# Side chains at a minibinder interface

Our target was the DUF4259 domain-containing protein.

Target sequence: MGTWALHSFANDDAGDLLGDLVDGTDLSPVQEAIDRVQSKQGYLEAPDAQRGIAACEVVALVLGHASAASHADDDLAAWIARVKPSVDAGTVSQAVQVVDRVLAPDSELRELWEESDEFNAWEADVRSLRARLHRCSTPASGQEGL

Starting binder: NNPYSPYSEDQLRFRYERVERMRAKLIEKGTPEALELARIIEFYMGMFLENFRRGNYELAYDIAMLMIPMARAQ

Here is the predicted structure of the unmutated complex.
Amino acid sequence: MGTWALHSFANDDAGDLLGDLVDGTDLSPVQEAIDRVQSKQGYLEAPDAQRGIAACEVVALVLGHASAASHADDDLAAWIARVKPSVDAGTVSQAVQVVDRVLAPDSELRELWEESDEFNAWEADVRSLRARLHRCSTPASGQEGL
Amino acid sequence: NNPYSPYSEDQLRFRYERVERMRAKLIEKGTPEALELARIIEFYMGMFLENFRRGNYELAYDIAMLMIPMARAQ
Repeated sequence: MGTWALHSFANDDAGDLLGDLVDGTDLSPVQEAIDRVQSKQGYLEAPDAQRGIAACEVVALVLGHASAASHADDDLAAWIARVKPSVDAGTVSQAVQVVDRVLAPDSELRELWEESDEFNAWEADVRSLRARLHRCSTPASGQEGL
Repeated sequence: NNPYSPYSEDQLRFRYERVERMRAKLIEKGTPEALELARIIEFYMGMFLENFRRGNYELAYDIAMLMIPMARAQ
């Protein structure tokens, strides 16, 4: 559905999320996208999955673990600098679960990429997001940063 | 209001076009099983279009969700 590159923001569903986000004053559109993926029983439609992945990338970006591709969005960066939104640990945990759900069976987005020649590249990109979110939740700060 | 409703006309067109591509691949595969599935899917595609034209969007969605797993089973 209007996907033009592999990374999390290169599609129309992500663009709609980012528009909703920068029009507001908090991360409620991100939380809503995450909650919607988690509420789906059975088959996960690609628009919900793509919006959910974009929401997860916003979580990673806010917490300082963005991909290089996501740094290209000037409006989002300006919004974060202005609003200084906060993400709680529960939202990070939910974001990891959303990524896992998108990668699981009965995911239309996964099926569409499996039907292309680019599945492995897409899967690697999504798993990179998962790893970046995991670093957001990992309590490594006390052992090595002193 | 959900702007990503699976019953919107744009979402229904997307799923119909996905089924068209999948049916074309079944025909290209050309095994007896794939050709029989392609024929069955063509019948359901006709039912989808009729319901879409009538505005029965939830039923059109249900027909698409019947066809997609059928096409993937090959």

All structures and binding outcomes here were computed predictions, with no experiment behind them.

## The binder's opening loop and first helix

The first mutant carried two binder replacements, Y4→K and R18→Y, which greatly impaired predicted binding. Y4 had rested against target D13, D16, P47 and R51, while R18 had formed salt bridges to target E108, E111 and E115. The mutant could not be placed reliably. Losing a positive charge among three carboxylates was a plausible cost, though neither replacement was tested alone.

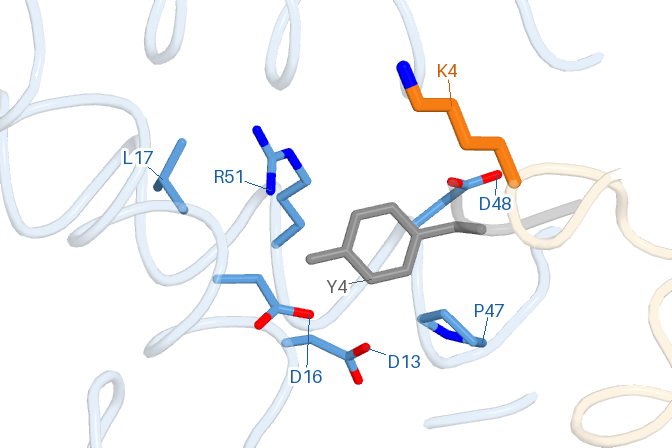
Y4→K overlaid on the earlier pose near target D13, D16, P47 and R51, with the old side chain gray, the new one orange and target residues blue. The close-ups each come from a single predicted structure, whose polar contacts are dashed; some don't hold up in repeat predictions, and the text doesn't count them.

Next came N2→Q, F14→I and K25→N, a mutant predicted to bind far more weakly than the start. No dependable pose emerged. N2 and K25 had only grazed the target, whereas F14 had packed against its M1 and L112, so the altered hydrophobic contact was one suspect.

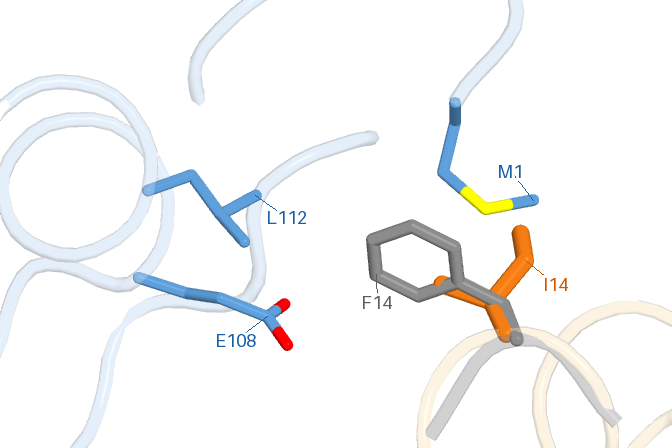
F14→I on the earlier pose, near target M1, E108 and L112.

Taken together, Y4→I, D10→E and R72→H appeared to strongly disfavor binding in the prediction, leaving the pose uncertain. Binder D10 had made no lasting contact, but R72 had paired with target E111, E114 and E115. Histidine, shorter and mostly neutral, probably could not maintain those salt bridges.

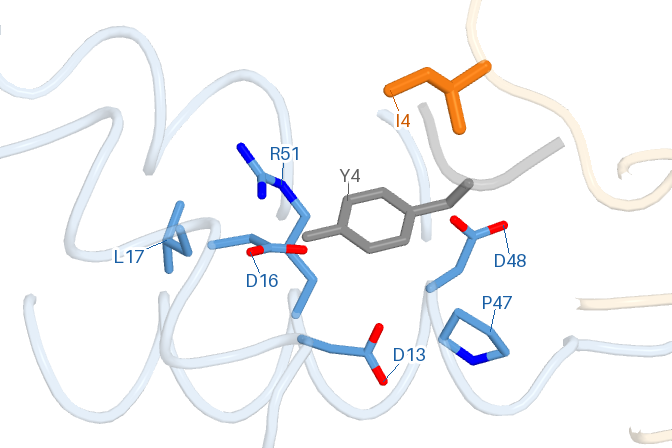
Y4→I on the earlier pose, near target D13, D16 and P47.

Introduced alone into the starting binder, M22→L greatly improved predicted binding. On the first helix, methionine had merely brushed target E115; leucine packed against it, although binder Y4 lost its packing with target R51. The branched, less flexible side chain may have fitted better against the glutamate's carbon stem. This mutant became the working design.

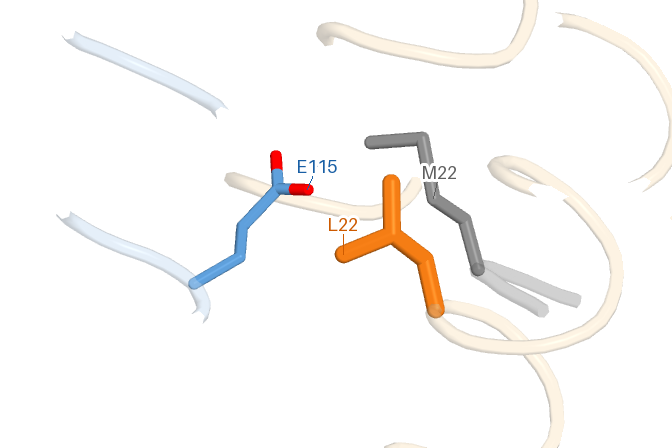
M22→L beside target E115.

Against that working design, the mutant with R21→V and L22→F was predicted to bind far more weakly, and it had no trustworthy pose. R21 had scarcely reached target L112, while L22 had leaned on target E115. An aromatic ring may have been too bulky there, though the valine could also have contributed.

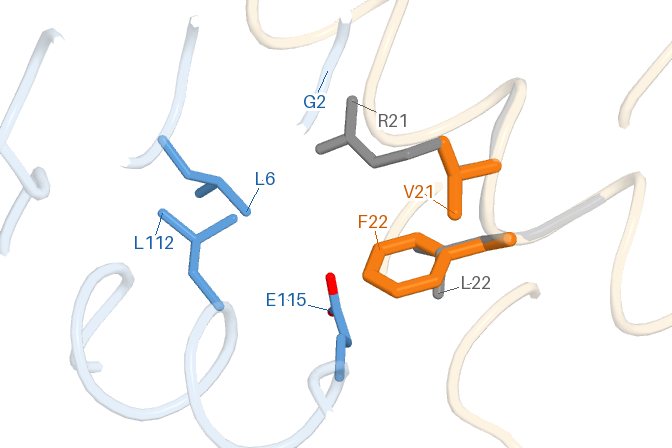
L22→F and R21→V on the earlier pose, near target L112 and E115.

As a group, R15→M, L22→K and Y61→H weighed heavily against predicted binding. The old residues had supplied, respectively, a salt bridge to target E108, packing against E115 and a hydrogen bond to E45. With all three altered and no reliable structure, the blame could not be divided.

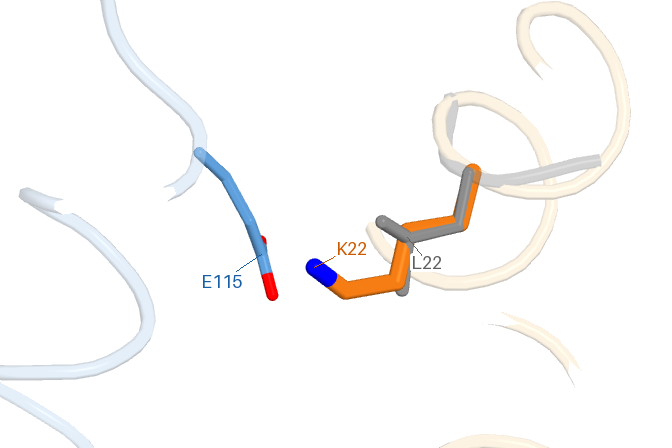
L22→K on the earlier pose, beside target E115.

When introduced together, Y4→R and F14→M improved predicted binding. In the loop, tyrosine had hydrogen-bonded to target D16; arginine formed salt bridges with D13 and D16 and lay against D12 and P47. Meanwhile, M14 kept none of the steady contacts F14 had by then made with target A5, L6 and L112. The new charge pairing may have outweighed the lost packing. Both replacements were carried forward.

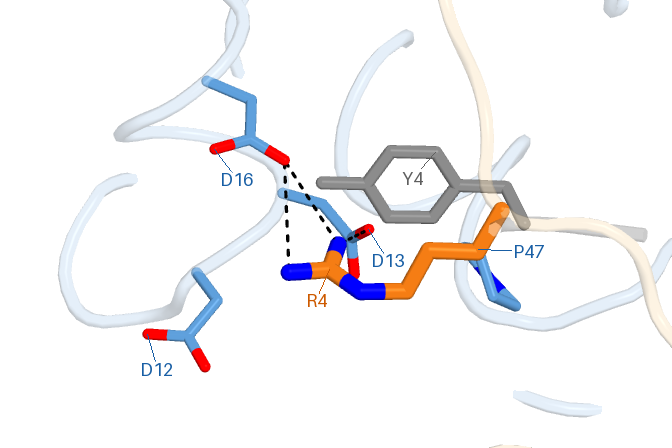
Y4→R among target D12, D13, D16 and P47.

Compared with this new working design, the R4→K and R72→Q mutant was expected to bind far more weakly. Its placement was unresolved. Lysine preserved the loop's charge, but glutamine removed the charge that had paired with target E114 and E115, making position 72 the likelier cause.

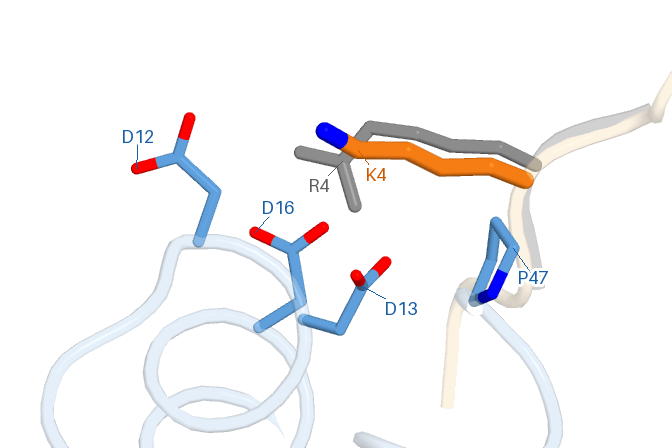
R4→K on the earlier pose, near target D12, D13 and D16.

## Around target E45, P47 and E108

In combination, M14→F, R15→K and K25→N appeared to favor binding in the model. The restored phenylalanine settled against target L112, and K15 bridged to both E45 and E108, where arginine had bridged only to E108. Binder Y61 also gained packing against target E45. These gains seemingly outweighed two losses: K25's hydrogen bond to the backbone of target E115, and R4's packing against target D12. All three replacements entered the working design.

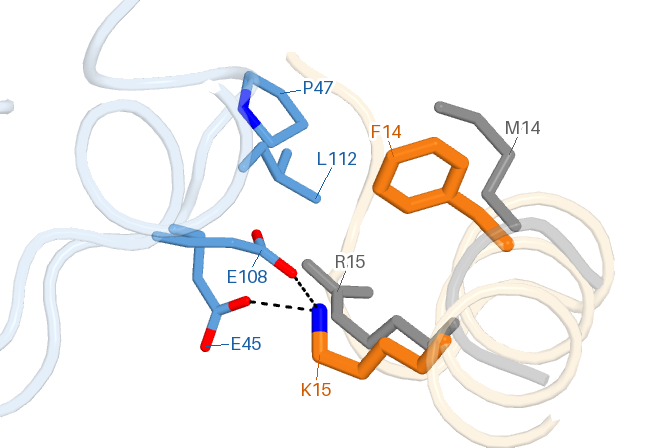
R15→K and M14→F near target E45, E108 and L112.

Placed into that binder, Q11→V severely impaired predicted binding. Glutamine, on the first helix, had lain against target P47. Valine made no lasting contact, and binder P6 also came away from target E45. The short, branched side chain probably lacked the necessary reach.

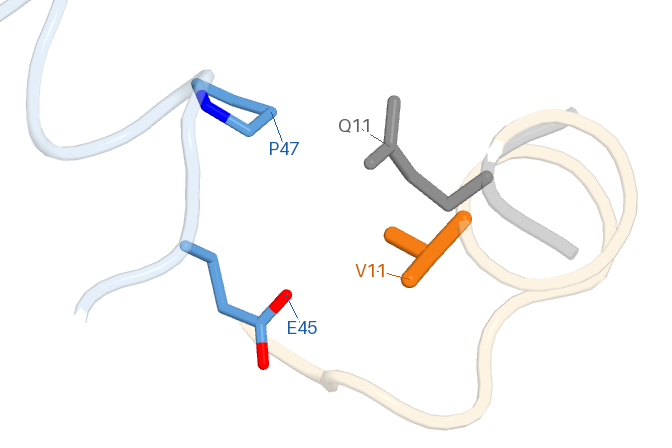
Q11→V near target E45 and P47.

At the same position, the Q11→D mutant was predicted to bind far more weakly than the working design. Aspartate only skimmed target P47, where glutamine had packed. Like valine it was shorter, which again suggested a need for reach, and its negative charge may have been unwelcome on this acidic surface.

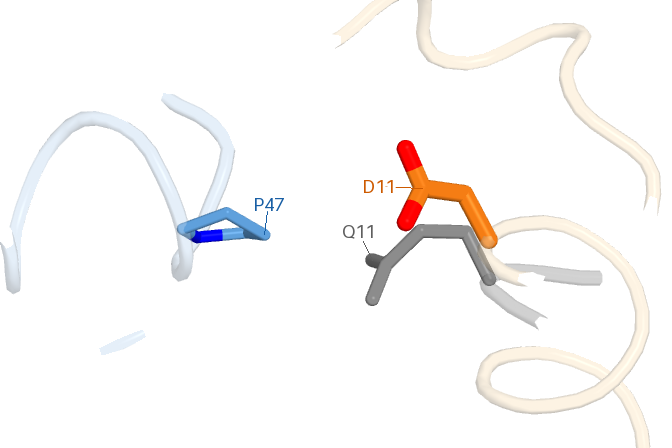
Q11→D beside target P47.

As a pair, K15→H and M65→Y strongly disfavored modelled binding, and no convincing pose was found. Histidine was unlikely to sustain lysine's salt bridges to target E45 and E108. On the third helix, a rigid tyrosine might also have fitted poorly where flexible M65 had met target Y43.

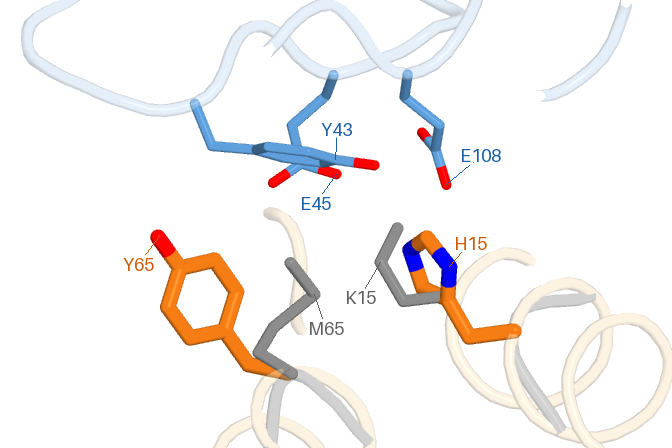
M65→Y and K15→H on the earlier pose, near target Y43, E45 and E108.

Introduced by itself, the reversal K15→R impaired predicted binding. Arginine kept the salt bridge to target E108 but lost the one to E45. This mutant isolated one member of the earlier triple replacement and supported a real contribution from lysine. Since the charge was unchanged, geometry probably made the difference.

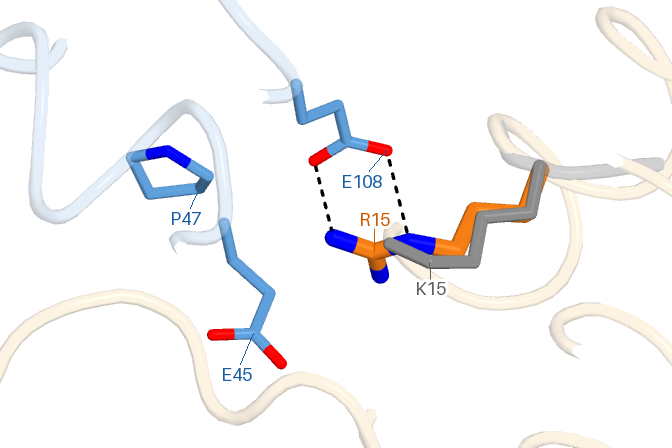
K15→R near target E45, P47 and E108.

## The loop, target L112 and the binder's third helix

Set against the working design, the mutant with R4→A, F14→R and L35→E was predicted to bind far more weakly. It could not be positioned with confidence. By this stage R4 only grazed target D12, and L35, on the second helix, had no stable target contact. Putting a charge where F14 had covered target L112 was a likely penalty, though L35→E might have disturbed the binder's own fold.

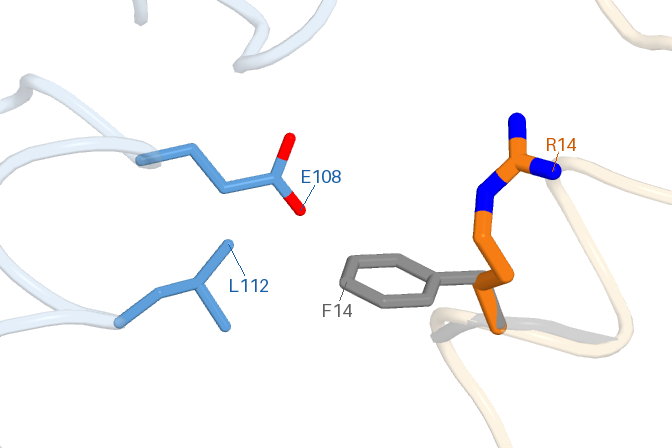
F14→R on the earlier pose, near target E108 and L112.

Taken on its own, R4→N appeared neutral for predicted binding. A glancing contact with target D12 gave way to equally faint ones with D13 and P47. Despite its earlier salt bridges, position 4 seemed to contribute little in this setting, and the working design kept arginine.

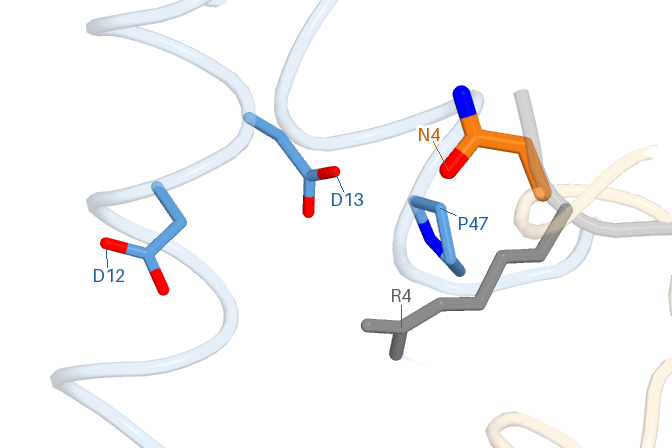
R4→N near target D12, D13 and P47.

Introducing P3→E and F14→V sharply impaired predicted binding and left no credible pose. Binder P3 had made no consistent contact, while F14 had rested on target L112. Valine may have been too small to do likewise. However, an earlier working design had managed without that contact, so the loop's added negative charge also remained a suspect.

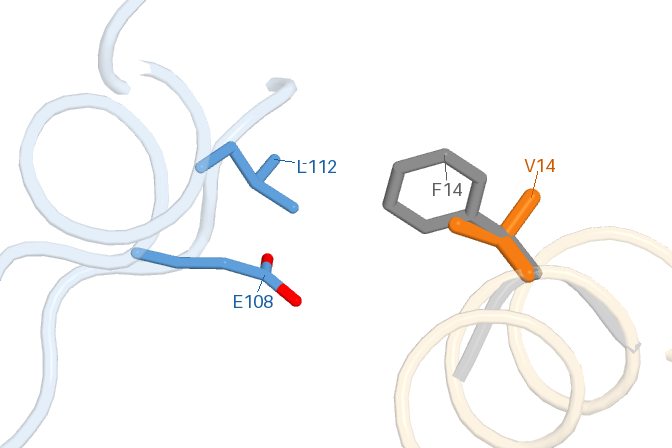
F14→V on the earlier pose, near target E108 and L112.

The mutant combining F14→M, M65→F and R72→Y was computed to bind far more weakly than the working design, with its placement in doubt. F14 and M65 had packed against target L112 and Y43, and R72 had bridged to E114 and E115. Because M14 had been tolerated before, suspicion fell on the third helix, which gained two rings and lost a charge.

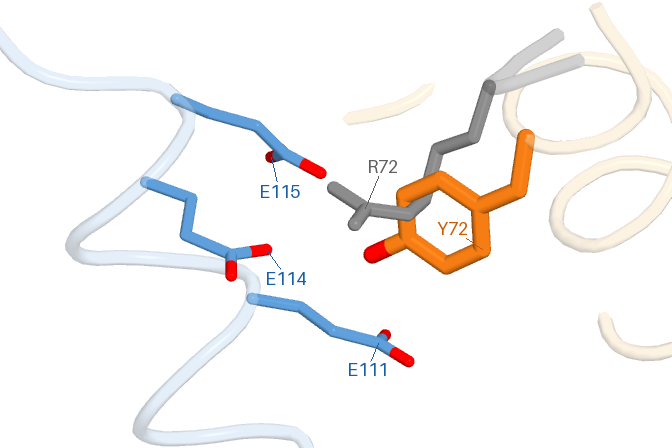
R72→Y on the earlier pose, near target E111, E114 and E115.

Taken together, R4→Y, Q11→E and R72→K strongly disfavored predicted binding. The binder shifted, and Y4 packed against target E45, P47 and D48. But binder E11 put a negative charge close to target E45 and E108, and K72 bridged only to E111, where arginine had reached E114 and E115. Repulsion and lost charge pairing probably outweighed the new packing.

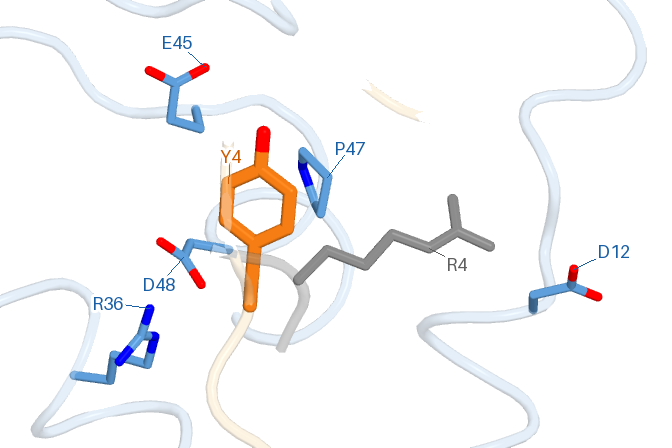
R4→Y near target D12, E45, P47 and D48.

## The whole interface

The best design overall carried Y4→R, R15→K, M22→L and K25→N. It had a confidently modelled interface and was predicted to bind far better than the start.

Final binder: NNPRSPYSEDQLRFKYERVERLRANLIEKGTPEALELARIIEFYMGMFLENFRRGNYELAYDIAMLMIPMARAQ

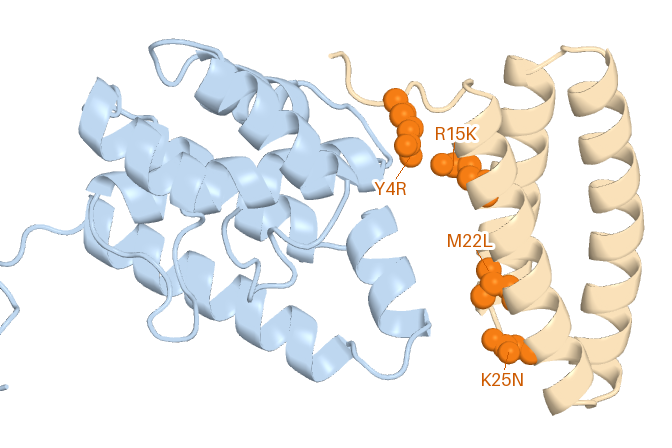
The final complex, with the target pale blue, the binder pale orange and side chains that differ from the start as orange spheres.

So what did this target want? The predictions favored positive side chains placed to reach several glutamates at once: binder K15 for target E45 and E108, R18 for E108, E111 and E115, and R72 for E114 and E115. The case for both arginines rested on contacts and combined replacements only.

Around those charges, the predictions favored close packing: glutamine at binder position 11 against target P47, leucine at 22 against E115 and, less conclusively, phenylalanine at 14 against L112. Binder M65 met target Y43, while P6 and the hydrogen-bonding Y61 met E45. Position 4 accepted either arginine or asparagine.

The predictions argued against short or acidic side chains at 11 and arginine at 15. More tentatively, they argued against removing the charge at 15, 18 or 72, and against aromatic rings at 22 or 65.